The starting design is a 116-residue nanobody that sits against an attachment protein from Acetobacteraceae, using all three CDRs and a little of its framework. All structures and outcomes here are computed predictions, not measurements.

Target: MATQDPVIYVVADGEKARFLRLEGPQLRTIASFDLHKGSNAETDVGSIKAPRENPHEQLKEHFTRDLAGHINKAAQNSDVEGILLVAPAQALHEIREHLDKPTSKKLFKTVVKDLVNTPDHDLLKHLDRPETGWPELASV

Starting nanobody: QLQLVESGGGLVQAGGSMRLSCAASGTIELKLPGWHRQAPGKQRELVAKIFFSKTYYDDSVKGRFTISRDNTKNTVYLQMNSLKVEDTAVYYCAAVDGQEGDRVYWGQGTQVTVSS

Predicted complex (target, then binder):
């Protein structure tokens, strides 16, 4: 019997993103976005799709804003209670600027890393995921 | 800055009940609150926590302790029933601020002594 993890995991940079859920011992990508390739057609989070834009620096700024919109939409799902967001510092800053208030309240952890190309099965060990819902303190 | 203040500890006889409170200061909403305890000569251990809509308890307190929260008062409670001498410890509340590096805040602790 599987226990549903209430967390959606978002791994992104300024050009790509993946949304993941925990399935058993590993994360599994459920949607992906790529500035240069458009939305992933295999796994869909409702009607979420990245805009089809030409590659320019202005396009990258639009990507992170649009990604935040997709995160806001995903956060409306009632079985998503928490969000863990992984991105390099600049992308993380831009995404957070565009999260709506309900979504921001669900954001409980950020990881400042560029893991967008890390395979699903390797992600968990990089996330410092709290087993009990917050960072563990070192032994005293 | 987030400050956590525990209250409600003291002396109680085995089999008795006690409720601990943890009040948060400031405007930051408590995230992922929990209670830990440290008995003399032992390491601090998790007792109970709230993880979104779910609660978790150490096996030694399941069925006897209940964690709860009142968001209007920004306060977390630990209701302790059927207390045992082994529950004697300093109890600490903790909570997470997820905005800046997942910082964990701790209260000063409140002593709970269960006498036989």
């Amino acid at each position: 019997m599987a226990t549903q993890d209430p967390v959606i995991y978002v791994v992104a940079d300024g050009e790509k993103a993946r949304f993941l859920r925990l399935e058993g011992p590993q994360l599994r990508t459920i949607a992906s976005f790529d500035l240069h390739k458009g939305s992933n057609a295999e796994t869909d989070v409702g009607s979420i799709k990245a805009p089809r834009e030409n590659p320019h620096e202005q396009l990258k700024e639009h990507f992170t804003r649009d990604l935040a919109g997709h995160i806001n939409k995903a956060a409306q799902n009632s079985d998503v209670e928490g969000i863990l967001l992984v991105a390099p510092a600049q992308a993380l800053h831009e995404i957070r600027e565009h999260l709506d208030k309900p979504t921001s309240k669900k954001l409980f952890k950020t990881v400042v890393k560029d893991l967008v190309n890390t395979p699903d099965h390797d992600l968990l060990k990089h996330l410092d995921r709290p087993e009990t819902g917050w960072p563990e303190l070192a032994s005293v | 800055q987030l400050q956590l203040v525990e209250s409600g500890g003291g002396l109680v006889q085995a089999g008795g009940s006690m409720r601990l409170s943890c009040a948060a200061s400031g405007t930051i909403e408590l995230k992922l609150p929990g209670w830990h305890r440290q008995a003399p000569g032992k390491q601090r251990e998790l007792v109970a926590k709230i993880f979104f809509s779910k609660t978790y308890y150490d096996d030694s307190v399941k069925g006897r302790f209940t964690i709860s929260r009142d968001n209007t008062k920004n306060t977390v409670y630990l209701q302790m029933n059927s207390l045992k001498v082994e529950d004697t410890a300093v109890y600490y509340c903790a909570a997470v601020d997820g905005q800046e590096g997942d910082r964990v805040y701790w209260g000063q602790g409140t002593q709970v002594t269960v006498s036989s």

Numbering runs sequentially along each chain, not by an antibody scheme. The binder's L32, K49, V96 and V104 gather around the target's loop residues W134 and P135. In CDR2, F51 lies against the target's P6, V7 and G133, F52 covers its E81, G82 and F108, and S53 hydrogen-bonds to E81. From CDR3, D102 forms a salt bridge with K109 on a target strand. Each round makes substitutions in the best binder so far, the reference.

Round 1 assesses F52Y/G98S, which is predicted to bind less strongly than the reference. F52 had rested on the target's E81, G82 and F108, while G98 had no steady partner. The variant cannot be placed reliably. The tyrosine hydroxyl may fit that patch poorly, but either substitution could be responsible.

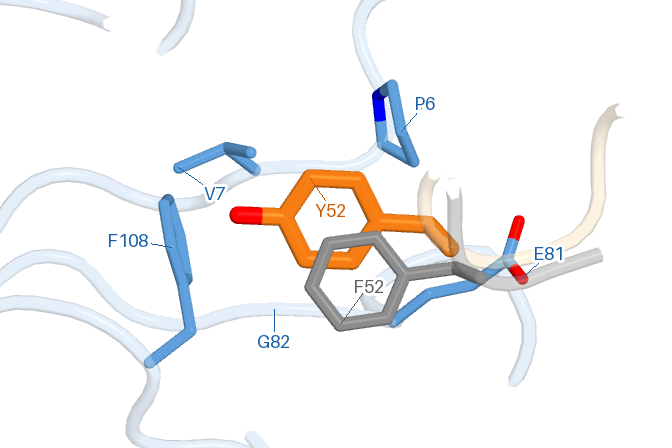
F52Y laid onto the earlier pose near target E81, G82 and F108, with the old side chain gray, the new one orange and target residues blue. Dashes in these pictures mark polar contacts in a single prediction; the discussion ignores those that don't recur across predictions.

In round 2, the L30K form performs far better than the reference in the predictions, and replaces it. Leucine made no lasting contact, whereas lysine lies against the target's helical K105. The pose shifts, adding hydrogen bonds from binder G98 and Q99 to the backbone of target T110 and L107, respectively. Since two lysines offer no charge attraction, the gain plausibly comes from this reseating.

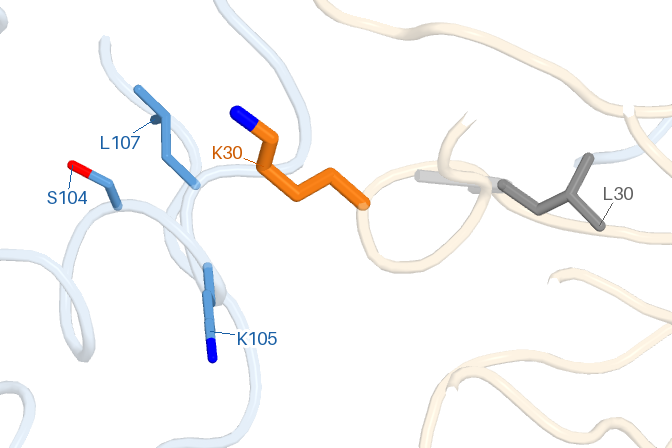
L30K, with the old binder laid onto the new pose, beside target S104, K105 and L107.

The D102G variant of round 3 is expected to bind far worse. Glycine gives up the salt bridge to target K109 and the contact with P130, and no dependable pose remains. That suggests the charge pair matters, though glycine may also loosen CDR3.

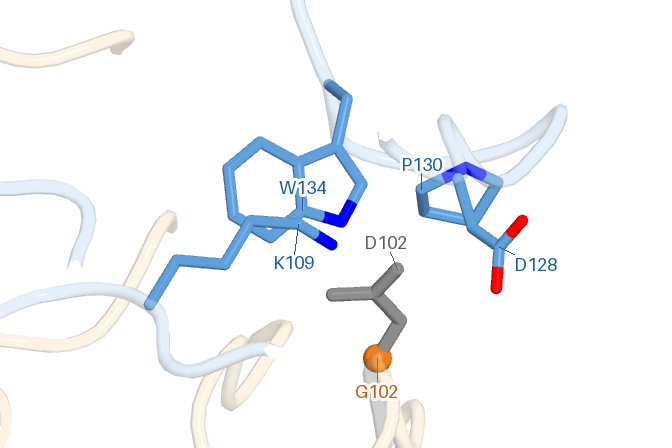
D102G laid onto the earlier pose near target K109, D128 and P130.

Round 4, F51L/D102F, seems to hurt predicted binding badly. F51 had nestled among the target's V7, F108, W134 and P135, and D102 had paired with K109. The new placement is uncertain, but a smaller side chain at 51 and a lost charge at 102 could both contribute.

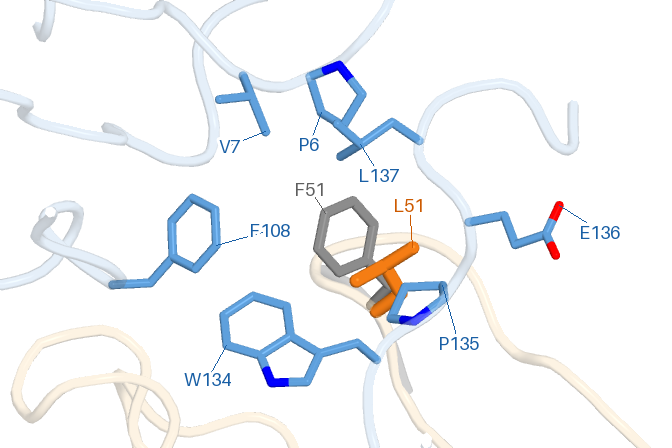
F51L laid onto the earlier pose among target V7, F108, W134 and P135.

Round 5 tests G98Q, and modelled binding is weaker than the reference's. Glycine made backbone hydrogen bonds with target F108 and T110; glutamine simply leans on F108. Binder L32 also loses its contact with F108, and Q99 its hydrogen bond to target R96. The new contact apparently does not repay these losses.

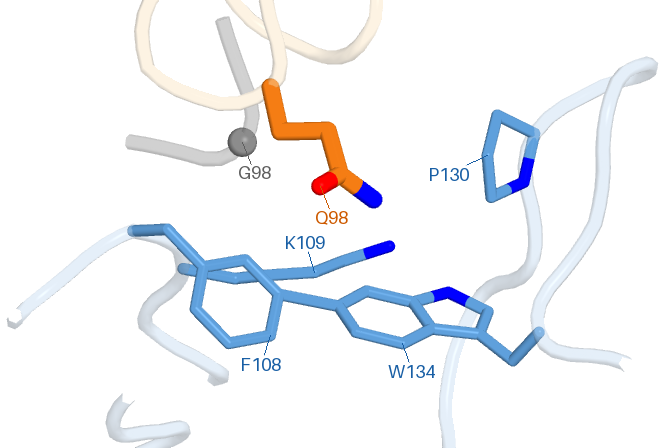
G98Q beside target F108, K109 and W134.

Against the target, the P33M/G98F form of round 6 is computed to perform better, and becomes the reference. Position 33 has no steady target contact before or after. F98 trades glycine's backbone hydrogen bonds for packing against target F108, K109 and P135. In the shifted pose, binder K30 gains target L107 and F108, and K54 reaches P6, although the L32 and Q99 contacts lost with glutamine go again and F51 leaves V7. An aromatic ring may bury enough surface to pay where glutamine could not, but M33 could contribute indirectly.

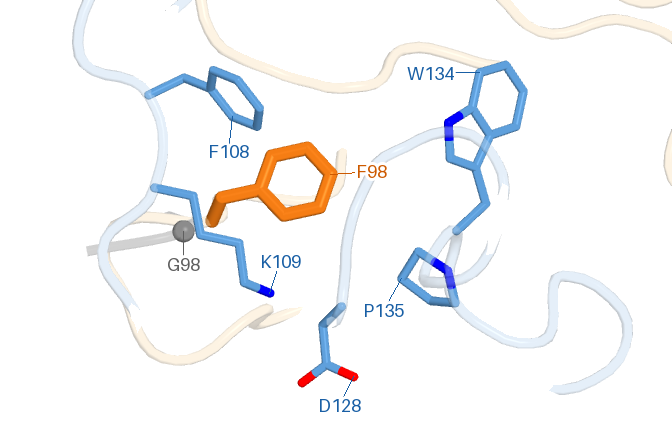
G98F among target F108, K109 and P135.

Round 7 gives F51E/D102Y, which probably binds far worse, going by the prediction. F51 had touched target F108 and W134, and D102 had bridged to K109. No trustworthy pose emerges; presumably it is costly both to put a charge against aromatic rings and to remove one beside a lysine.

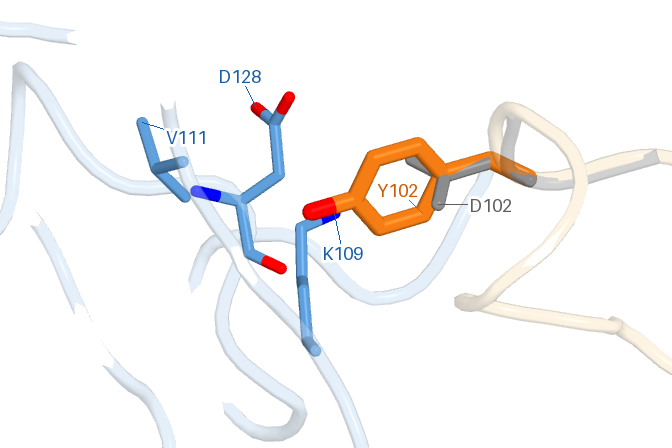
D102Y laid onto the earlier pose near target K109, V111 and D128.

F52L/S53L, in round 8, appears to damage modelled binding severely. The F52 ring had spanned target P6, E81, G82 and F108, while S53 held E81 through both backbone and side chain. The variant finds no convincing placement, perhaps because leucines supply neither the flat ring nor the hydroxyl.

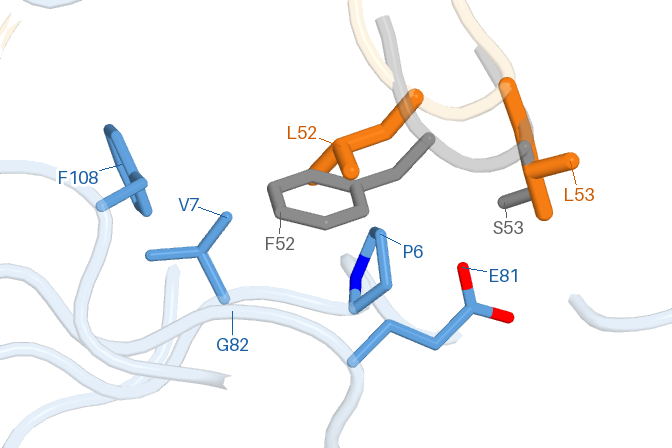
F52L/S53L near target P6, E81, G82 and F108.

Round 9 assesses K30L/Y56T, which is predicted to bind more strongly and is carried forward. K30 had hydrogen-bonded to the backbone of target K105 and L107; leucine instead settles against K106 and F108. Position 56 makes no steady contact either way. Leucine at 30 was idle in the starting pose, so its value may depend on the seating reached since, although its effect cannot be separated from that of Y56T.

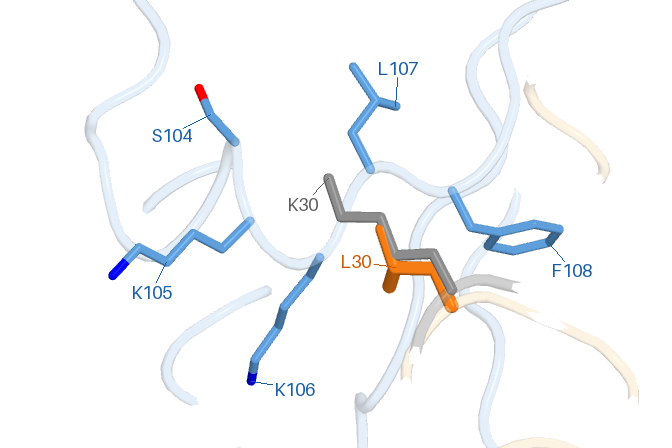
K30L alongside target K105, K106, L107 and F108.

In round 10, the K54R/V96L form performs worse than the reference in the model. Arginine keeps lysine's salt bridge to target D5 and its contact with P6. Leucine at 96 keeps target W134 but loses P135, and binder D102 ends up near the like-charged target D128. The visible costs thus lie away from position 54, though neither substitution is isolated.

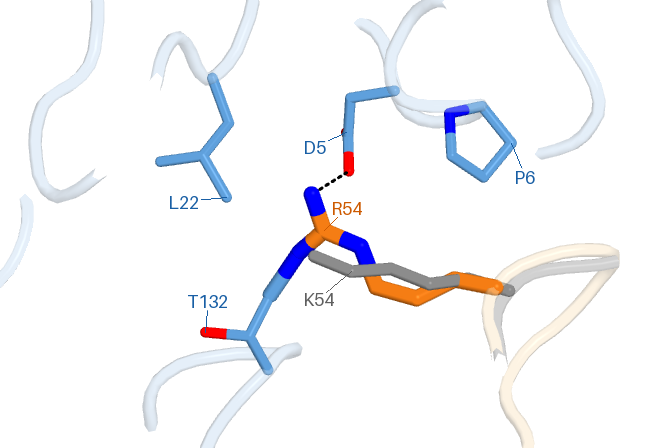
K54R beside target D5 and P6.

The L32G variant of round 11 is expected to bind worse. Leucine lay against target W134 and P135, whereas glycine only grazes W134. Lost hydrophobic packing is the simplest reading.

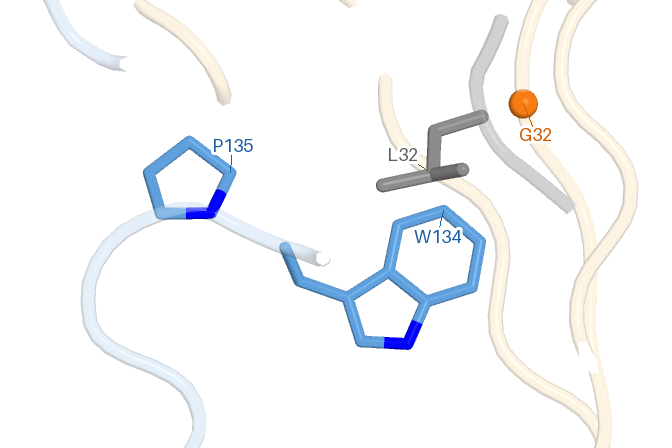
L32G next to target W134 and P135.

Round 12, A94I/Q99S, seems to hurt predicted binding. Alanine touched target W134, but the larger isoleucine holds no steady contact. Serine loses glutamine's hydrogen bond to the target's L107 backbone and merely brushes F108. One side chain may be too bulky and the other too short.

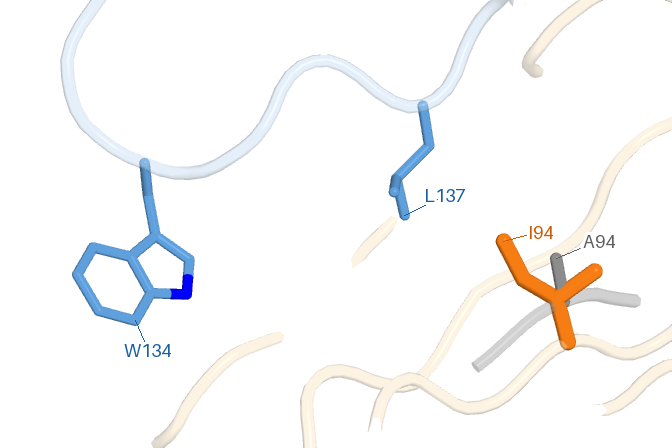
A94I near target W134 and L137.

Round 13 tests K49A/S53L, and computed binding is far weaker than the reference's. Alanine still meets target W134, as lysine did. Leucine at 53 loses the hydrogen bonds to target E81 and only skims it and T3. The pose shifts, parting binder K54 from target D5. The lost polar contacts are the likeliest cause.

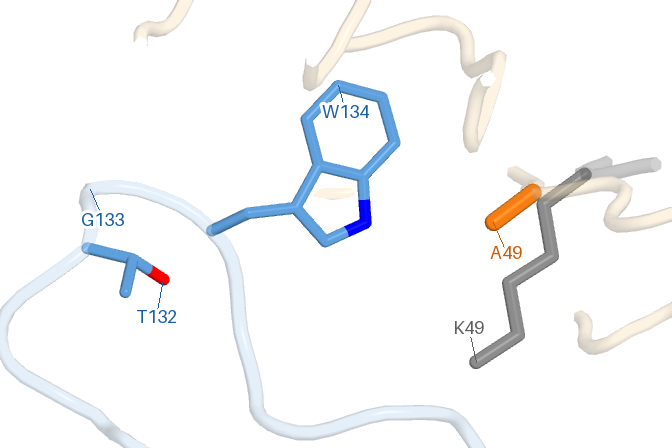
K49A beside target T132, G133 and W134.

Against the target, the F51V/V104M form of round 14 is predicted to perform far worse. Valine loses the ring's hold on target V7 and F108, although binder F52 now reaches V7. Position 104 goes from no steady contact to a glancing one with target L137, so I suspect mainly the missing ring.

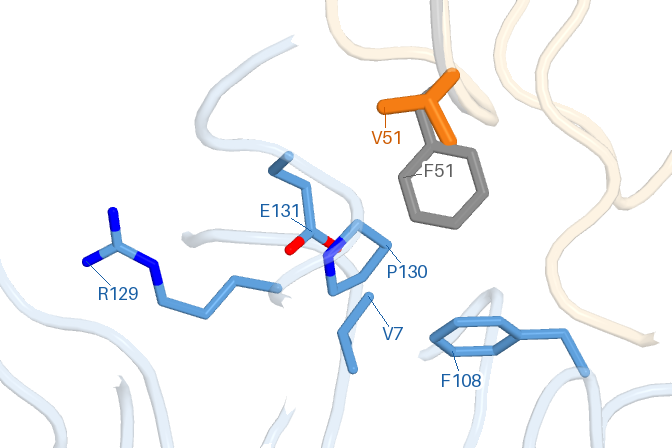
F51V near target V7 and F108.

Round 15 gives V96W/D102W, which is expected to bind far worse. Position 96 leaves target W134 and P135 for faint contact with P130 and T132. W102 lies along target D128, R129 and P130 and hydrogen-bonds to the D128 backbone, while binder F98 gains a backbone hydrogen bond to K109. The shifted pose lacks the salt bridges to target K109 and D5, and the new contacts apparently cannot compensate.

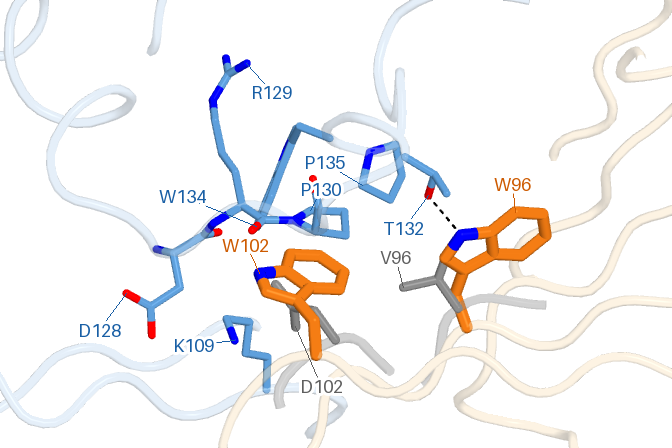
V96W/D102W among target K109, D128, P130 and W134.

K54W/A95Y, in round 16, appears to harm modelled binding greatly. K54 had paired with target D5 and rested on P6, while A95 just reached W134. The variant cannot be positioned with confidence; the lost charge, or crowding at the base of CDR3, could explain it.

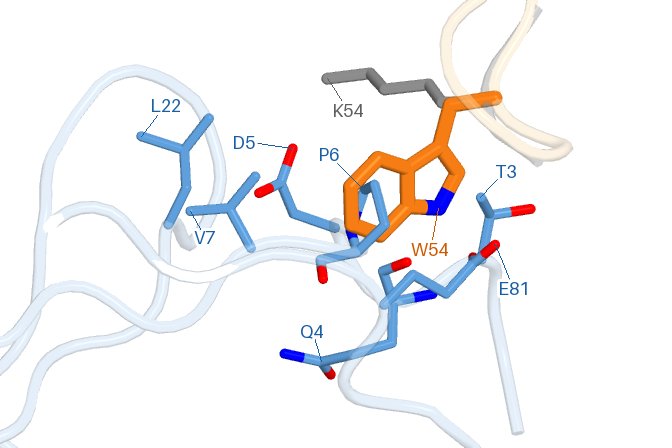
K54W laid onto the earlier pose near target D5, P6 and V7.

The best design overall is that of round 9, predicted to bind far better than the start. It differs by P33M/Y56T/G98F, position 30 having returned to leucine.

Final nanobody: QLQLVESGGGLVQAGGSMRLSCAASGTIELKLMGWHRQAPGKQRELVAKIFFSKTTYDDSVKGRFTISRDNTKNTVYLQMNSLKVEDTAVYYCAAVDFQEGDRVYWGQGTQVTVSS

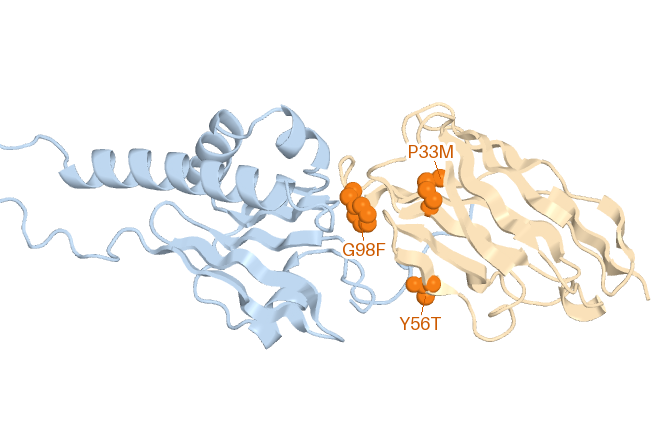
The whole final complex, with the target pale blue, the binder pale orange and the P33M/Y56T/G98F side chains as orange spheres.

The predictions favor a binder that covers two hydrophobic patches on this target. Around the target's F108, they favor phenylalanines at binder positions 51, 52 and 98, with leucine at 30 in the final pose, although lysine did far better there in the starting design. Around W134 and P135, they favor modest aliphatic side chains: L32, A94 and V96. Polar contacts complete the interface, with binder D102 paired to K109, K54 to D5, S53 to E81 and Q99 to the L107 backbone. M33 and T56 accompany gains without steadily touching the target.

The predictions disfavor removing the acid at 102 or the side chain at 32, both tested alone. Less certainly, because the evidence comes from paired substitutions, they also disfavor replacing the phenylalanines at 51 and 52, putting leucine at 53, shortening 99, or adding bulk at 54 or at 94 through 96.